Scientist: Which part of the target does this binder cover? The target is a DinB family protein from Nocardiaceae, possibly one domain of a longer chain.

Colleague: Mostly one long helix, plus a loop beside it that forms a greasy hollow, and a more polar patch where the binder's tail ends. Every structure and every change in binding here is computed, not measured: a structure prediction model judges the interface of each variant.

Scientist: Here are the sequences, the second being a 71-residue minibinder and the first current lead.

Target: MVSVADESLAAIQAILSDMTAEQANRVPDLPGANSPYAIGAHCVGMADYWGGSLIAGLRIPRDRDSEFRAHGDPQQLCAELTRIRNELPQHVAIALTEGVRDRTPAGTTRGDTARTASATWMLLHIVRELSQHLGQLEIIRDVLSTDR
Starting binder: SLYEIFKDLSPEDRELFRRHPAIKFYIFNKKAGGLEGLFRASNLSPEEREELAAFLRRNPDKSRAFFHIDD

Backbone model:
């Protein structure tokens, strides 16, 4: 579980690290797509919410809507992804030995689930979200490479 | 959802998935997520990734479903 999430984070980070700021902040010409930067910002916010705030009890502020408007330096975003990767083993350890430390933080469209889900479900949700977003990012990268 | 992506496929799109089952498997893996036996199916060839992008372009509602961020 830790290795699967870490592999997805590493692949997301590798794609973003190879982009210029202009590429990372461009919205590709595909209906519903986000910019690479927005996807990365969402991955950070999502992992901080489920792993940091709920499981670890850290009360990390999150403005979910702002993630989809985010733009910035992809290298700085890669540094945030490195932080998430470094914290992940501790979040898993807390989940397995304690469960969920704090169910009150807002920051998800899944509020009923945040209130009731097991820590194991939250870890699996993190894995699912990262895999899904990696797949979205892989296609976006290819489209941006040809659209120049 | 996966249902939104795979419902009501045109003959062209059904033929695409028949010729390239890996594309269908990739969409399933990436959109569903969390399936250990399926998560390695991200090994699309450059041609298959290009065909997937073309599929999404000709199907705006399916593209929106593929790129929708659930959380």
């Amino acid at each position: 579980m830790v290795s699967v999430a870490d592999e997805s984070l590493a692949a997301i980070q590798a794609i973003l690290s190879d982009m210029t700021a202009e590429q990372a902040n461009r919205v590709p010409d595909l209906p519903g797509a986000n910019s690479p930067y927005a996807i990365g910002a969402h991955c950070v916010g999502m992992a901080d919410y489920w792993g940091g705030s709920l499981i670890a009890g850290l009360r990390i502020p999150r403005d979910r809507d702002s993630e989809f408007r985010a733009h910035g330096d992809p290298q700085q975003l890669c540094a945030e992804l490195t932080r998430i990767r470094n914290e992940l083993p501790q979040h898993v350890a807390i989940a397995l030995t304690e469960g969920v430390r704090d169910r009150t933080p807002a920051g998800t469209t899944r509020g009923d689930t945040a209130r009731t889900a097991s820590a194991t479900w939250m870890l699996l949700h993190i894995v699912r979200e990262l895999s899904q977003h990696l797949g979205q990012l892989e296609i976006i990268r290819d489209v941006l490479s040809t659209d120049r | 959802s996966l249902y939104e992506i795979f419902k009501d496929l045109s003959p062209e799109d059904r033929e695409l998935f028949r010729r390239h089952p890996a594309i269908k498997f990739y969409i399933f893996n990436k959109k569903a997520g969390g399936l250990e036996g399926l998560f390695r199916a991200s090994n699309l060839s450059p041609e298959e990734r290009e065909e997937l992008a073309a599929f999404l372009r000709r199907n705006p509602d399916k593209s929106r479903a593929f790129f929708h961020i659930d959380d």

Colleague: On the binder, Phe67 fills the hollow between the target's Leu30 loop and its Ile139 helix. Tyr26, Lys30 and Arg49 line that helix, and the tail reaches Trp50 and His125.

Scientist: Round one changes the tail's last residue, Asp71. Weaker or stronger: the binder with D71L?

Colleague: Neither, by prediction; the current lead stays. Asp71 hydrogen-bonds to the target's Trp50, Thr108 and His125, but sits near Glu129, a like charge. Leu71 gives up those bonds and rests on Arg64 and Phe68 instead. New greasy contact may roughly repay the lost polar ones.

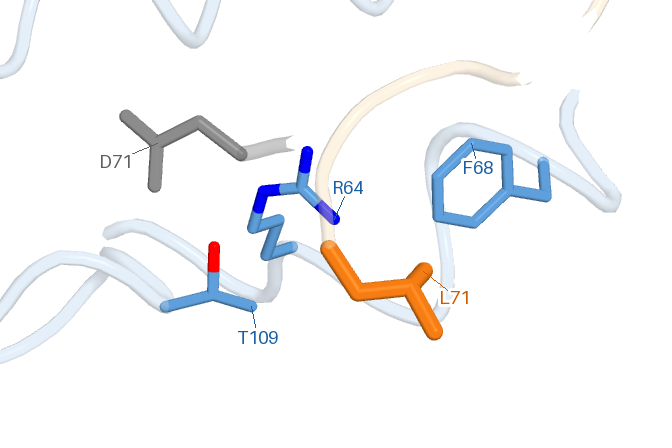
D71L with the old binder laid onto the new pose, near target residues Arg64, Phe68 and Thr109; old side chain gray, new one orange, target blue. In every panel, a dashed line is a polar contact in that particular model; the text follows the consensus of the predictions, so the two can differ.

Scientist: Next, two replacements: Ala53 on helix 3, which only grazes Leu30 and Val143, and Phe67 on helix 4. Would A53V + F67D hurt how this binder sticks to the target?

Colleague: Yes, it's predicted to hurt, and badly, so the lead is unchanged. The model finds no complex it trusts, leaving no new contacts to read. Phe67 had touched Leu30, Gly32, Ala33, Gln136, Ile139 and Ile140; a charged aspartate probably suits such greasy surroundings poorly, though the pair can't be separated.

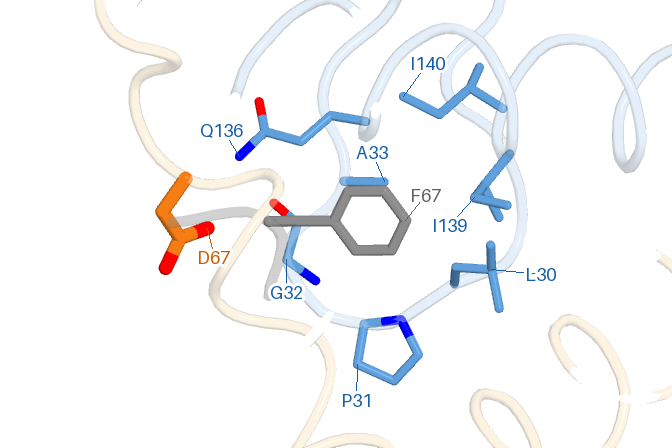
F67D laid onto the earlier design's pose, with target residues Leu30, Pro31, Gly32, Ala33, Gln136, Ile139 and Ile140.

Scientist: Had the designers chosen F66Y + F67H, neighbors on helix 4, would the binder have held onto the target more firmly?

Colleague: No, far less firmly, according to the model, and the lead stands. Again there is no trustworthy pose. Phe66 had leaned on Gln136 and Ile139, beside Phe67's hollow. Both replacements add polarity to a largely greasy area, a likely cost, but neither can be blamed alone.

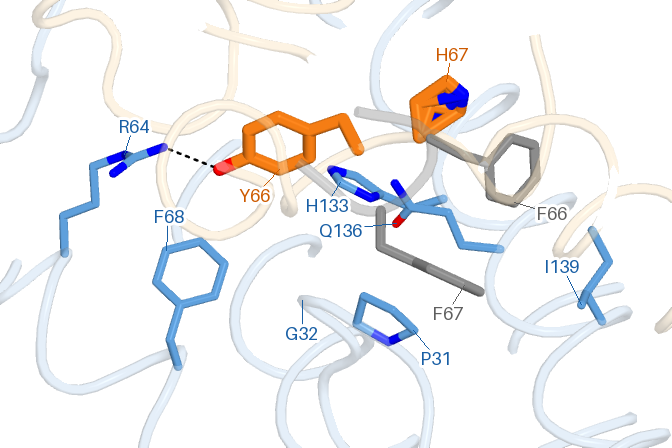
F66Y and F67H, with target residues Pro31, Gly32, Arg64, Phe68, His133, Gln136 and Ile139.

Scientist: Weaker or stronger: the binder with F39N, in the loop after helix 2?

Colleague: Neither, the prediction says, so the lead is kept. Phe39 has no lasting contact with the target, and Asn39 does little more than brush Glu7. With so little at stake there, a flat result is unsurprising.

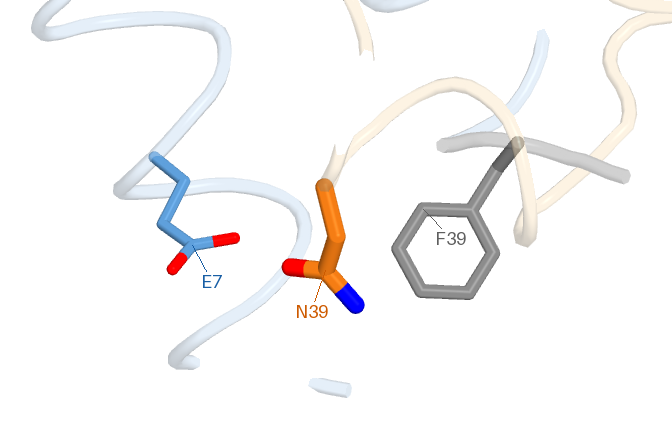
F39N with the old binder laid onto the new pose, near target residue Glu7.

Scientist: Lys30 on helix 2 forms a salt bridge with the target's Glu138 and rests on Gly135. Would K30V hurt how this binder sticks to the target?

Colleague: No, it should help, actually; K30V becomes the current lead. Val30 loses the salt bridge but stays against Gly135 and adds contact with Gln132, while Lys31's backbone bond to Gln132 goes. A compact, greasy side chain may simply fit this close stretch of helix better than a long charged one.

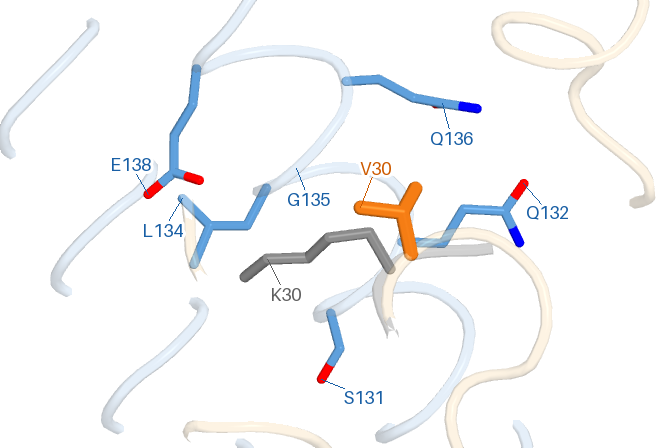
K30V, with target residues Ser131, Gln132, Leu134, Gly135, Gln136 and Glu138.

Scientist: Now the loop at Ala41, whose backbone bonds to Glu138. Had the designers chosen A41S, would the binder have held on more firmly?

Colleague: No, about as firmly as before, by the model's estimate, and K30V remains the lead. Ser41 only skims Glu138, without the backbone bond, while the binder's Arg57 picks up contact with Leu30. The small gain and small loss may cancel.

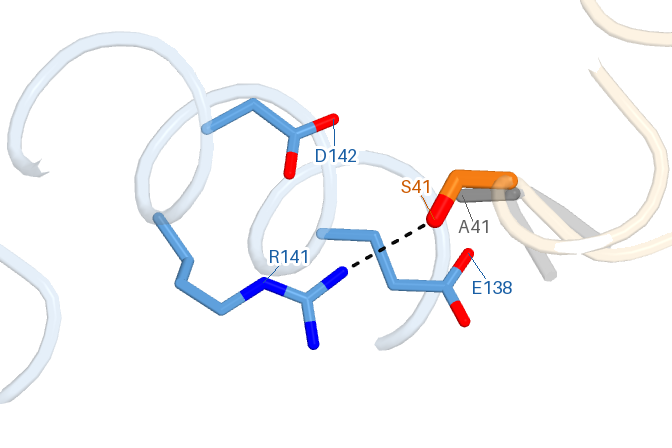
A41S, with target residues Glu138, Arg141 and Asp142.

Scientist: Weaker or stronger: the binder with Y26H + F66I, one replacement on helix 2 and one on helix 4?

Colleague: Weaker, it's predicted, so the pair is dropped. Tyr26 had hydrogen-bonded to Gly135's backbone and to Glu138; His26 keeps touching Glu138 and Ile139 but loses both bonds. Ile66 retains its backbone bond to Gln136 yet no longer presses on Gln136 or Ile139. Losing the two aromatic rings may matter, in shares we can't assign.

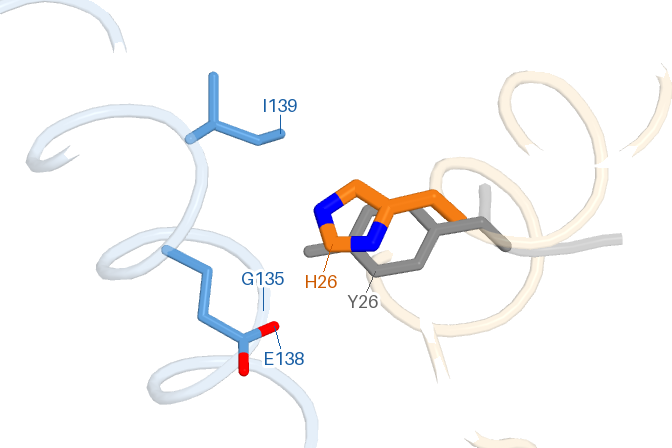
Y26H, with target residues Gly135, Glu138 and Ile139.

Scientist: Arg49 on helix 3 pairs with Asp142, although Arg141 is close by. Would R49G + F67L hurt how this binder sticks to the target?

Colleague: Yes, a large loss is predicted, and the lead holds. Gly49 has no side chain to pair with Asp142 and just grazes Ile139. Leu67 still fills most of the hollow but misses Ile140. A lost charge pair and a smaller greasy group are both plausible causes.

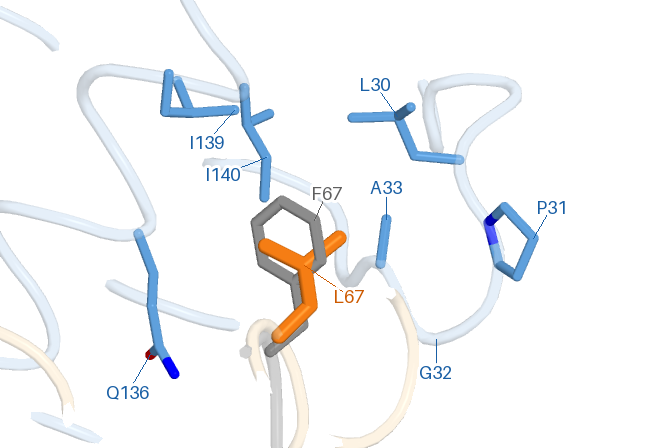
F67L, with target residues Leu30, Pro31, Gly32, Ala33, Gln136, Ile139 and Ile140.

Scientist: Had the designers chosen L2P + E36F, would the binder have held on more firmly? Leu2 is near the start of the chain and Glu36 is in the loop after helix 2.

Colleague: Yes, more firmly, by prediction, and both replacements join the lead. Residue 2 has no lasting target contact either way. Glu36 only brushed Val4 and Ser131; Phe36 sits against Val127, and its backbone bonds to Ser131. A greasy ring beside a valine is a sensible reason, though L2P was never tested apart.

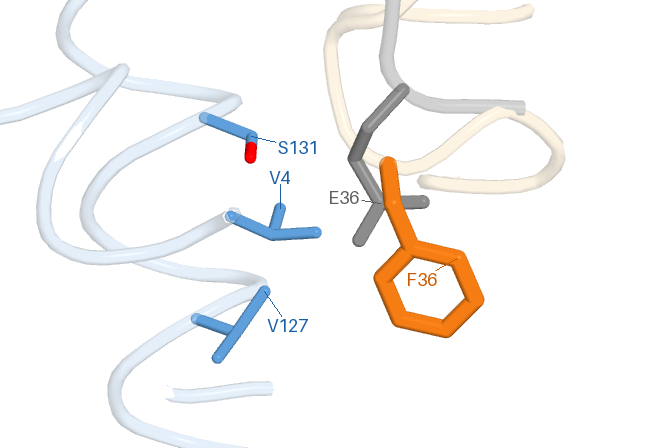
E36F, with target residues Val4, Val127 and Ser131.

Scientist: Weaker or stronger: the binder with F36W + R49K?

Colleague: Much weaker, in the model's view, so Phe36 and Arg49 stay. Trp36 leaves Val127 and Ser131 for Val4. Lys49 keeps the salt bridge with Asp142. Trp36's extra bulk may be what shifts the loop, but the contacts don't fully explain so large a drop.

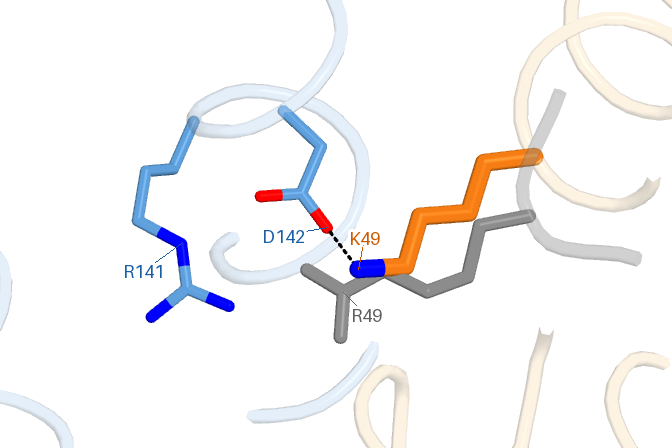
R49K, with target residues Arg141 and Asp142.

Scientist: Then Arg49 by itself. Would R49H hurt how this binder sticks to the target?

Colleague: Yes, it's predicted to hurt, and the lead is unchanged. His49 still hydrogen-bonds to Asp142 and touches it, but the salt bridge is gone, and the binder's Arg40 loses its contact with Glu138. Histidine is usually uncharged near neutral pH, so it probably answers an aspartate less well than arginine does.

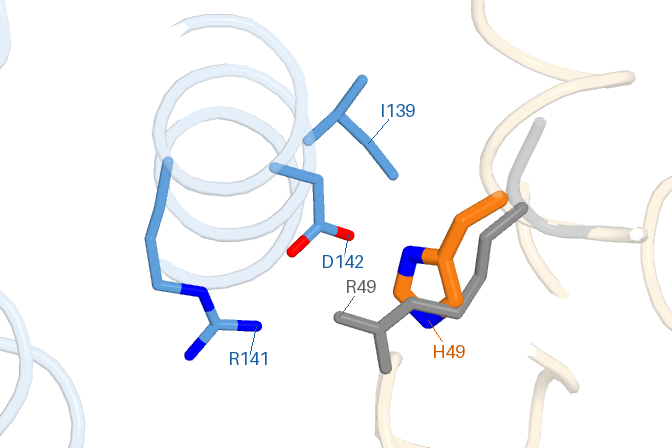
R49H, with target residues Ile139, Arg141 and Asp142.

Scientist: Had the designers chosen A41S + R57H, would the binder have held on more firmly? Arg57 is on helix 3, lightly touching the chain around Leu30 and Asp147.

Colleague: No, less firmly, on the model's reckoning; the lead stays put. Oddly, contacts are gained: Ser41 keeps its hold on Glu138 and adds a bond to Arg141, while His57 bonds to Asp29's backbone and rests on Leu30. These contacts don't explain the loss.

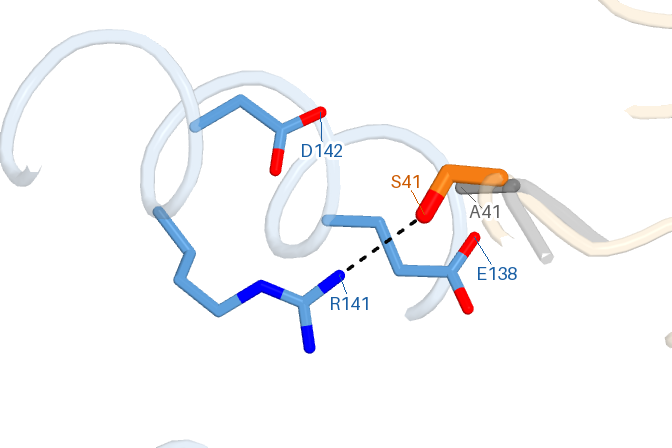
A41S, with target residues Glu138, Arg141 and Asp142.

Scientist: Weaker or stronger: the binder with R40Y + L56Y? Arg40, in the loop, pairs with Glu138, and Leu56, on helix 3, grazes Leu30, Pro31 and Ile139.

Colleague: Far weaker, it's predicted, and neither is kept. Tyr40 still touches Leu134 and Glu138, without the salt bridge. Tyr56 loses Ile139, and nearby Tyr26 and Phe66 lose contacts with the same target helix. Tyrosine's extra size at 56 may disturb the fit, but the pair hides which change matters.

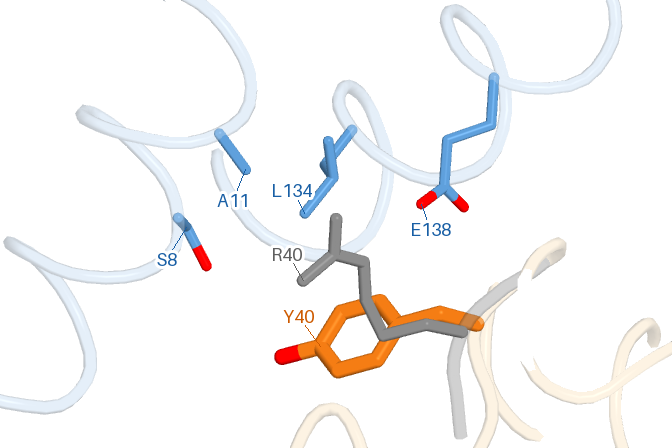
R40Y, with target residues Ser8, Ala11, Leu134 and Glu138.

Scientist: Would R40F + H68F hurt how this binder sticks to the target? His68 follows helix 4, and its backbone bonds to Gln136.

Colleague: Yes, the model expects a loss, so the lead survives. Phe40 makes no lasting contact, and Phe68 merely skims Gln132 and Gln136, its backbone bond gone. Ala41 also loses Glu138. Swapping two polar side chains for greasy rings that find no greasy partner probably gains little.

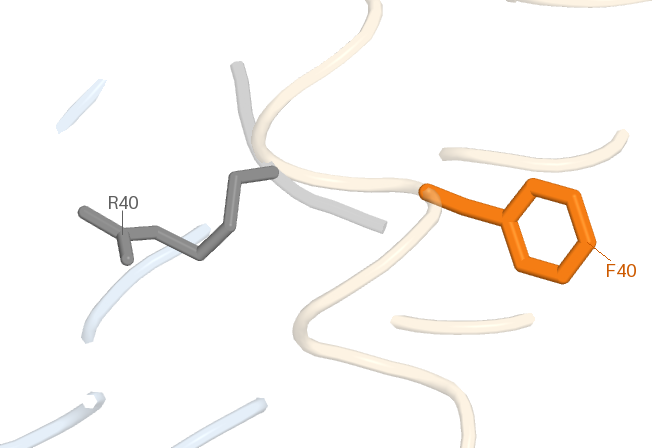
R40F, with the old binder laid onto the new pose.

Scientist: Had the designers chosen V30D + F67Y, would the binder have held on more firmly?

Colleague: No, far less firmly, by prediction, and the lead remains. Asp30 gains a backbone bond to Gln132, but its side chain no longer rests on Gln132 or Gly135. Tyr67 keeps all of Phe67's contacts. An acid so near Glu138 is a likely problem, though tyrosine's added polarity in the hollow can't be cleared.

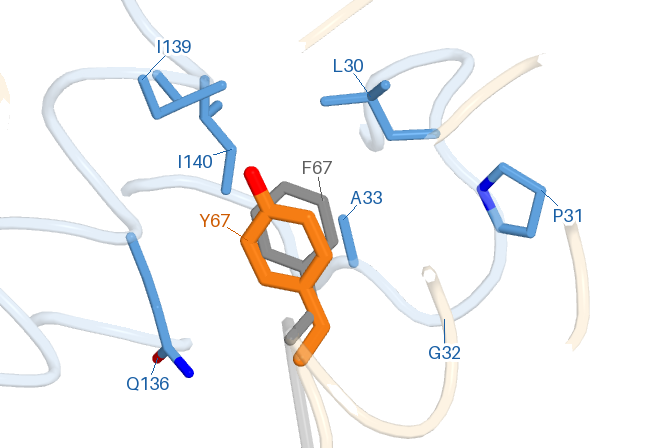
F67Y, with target residues Leu30, Pro31, Gly32, Ala33, Gln136, Ile139 and Ile140.

Scientist: Weaker or stronger: the binder with R40M + R64L? Arg64, on helix 4, lies against Pro31 and shares a backbone-to-backbone bond with it.

Colleague: Stronger, by prediction, and both replacements enter the lead. Met40 gives up the salt bridge and lightly touches Ala11, Leu134 and Glu138. Leu64 keeps Arg64's contacts with Pro31. Greasier side chains may suit these neighbors, but the contacts listed don't really account for the gain or divide it.

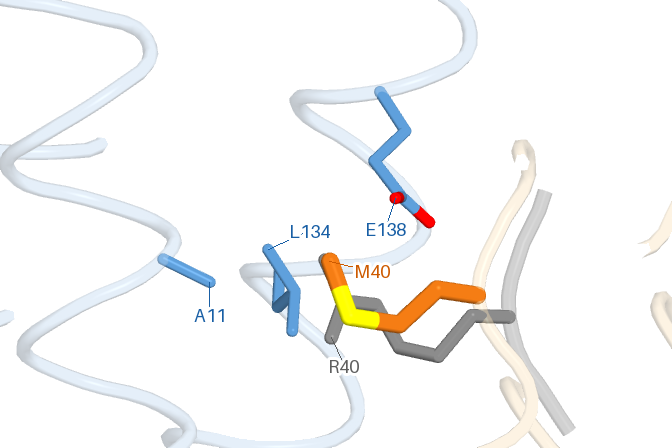
R40M, with target residues Ala11, Leu134 and Glu138.

Scientist: Would Y26Q + G34D hurt how this binder sticks to the target? Gly34 is in the loop after helix 2, just brushing Ser131.

Colleague: Yes, it's predicted to hurt, so the lead is kept. Gln26 only skims Gly135 and Glu138, losing Tyr26's bonds and its contact with Ile139. Asp34 shifts lightly to Arg128. Losing the aromatic ring beside Ile139 is a plausible cause, but G34D came along too.

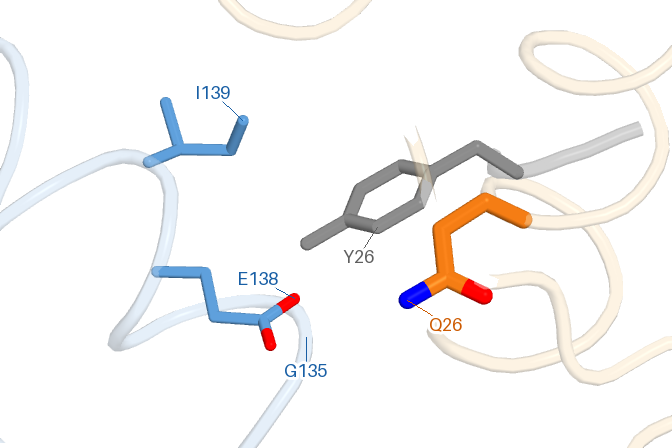
Y26Q, with target residues Gly135, Glu138 and Ile139.

Scientist: So which design finishes on top?

Colleague: The one carrying L2P, K30V, E36F, R40M and R64L, predicted to bind far more strongly than the starting binder. Its modelled interface is confident, and Arg57 now pairs with Asp147.

Final binder: SPYEIFKDLSPEDRELFRRHPAIKFYIFNVKAGGLFGLFMASNLSPEEREELAAFLRRNPDKSLAFFHIDD

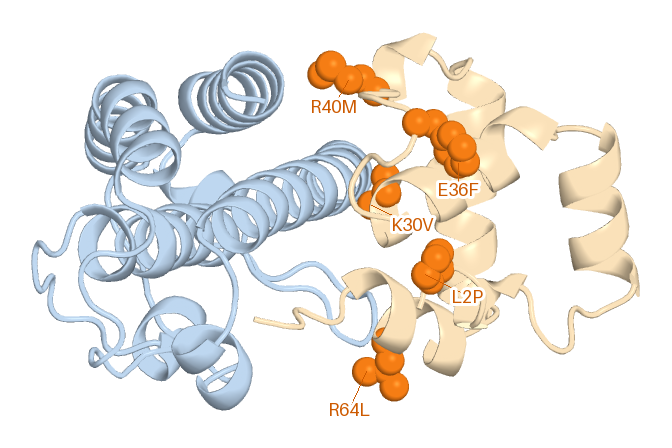
The whole final complex, target pale blue and binder pale orange, with the side chains that differ from the start as orange spheres.

Scientist: What does this target want from a binder?

Colleague: The predictions favor a phenylalanine at 67, filling the hollow between Leu30 and Ile140. Aspartate, histidine, leucine and tyrosine there all came with large losses, though always beside a second replacement. They also favor aromatic rings at 26 and 66 against the Ile139 helix, with the same caveat.

At 30, a small greasy side chain beats lysine, on the evidence of a single replacement; aspartate fared badly in a pair. At 49, keep arginine facing Asp142: histidine alone is weaker, and glycine and lysine lost in pairs. Phenylalanine at 36 and methionine at 40 with leucine at 64 look favorable, but only as parts of pairs.

Positions 39 and 71 tolerated their single replacements, as did 41 on an earlier lead. What to avoid is polarity or charge in the hollow, an acid near Glu138, and trust in contacts alone: some variants kept or gained them and were still predicted weaker.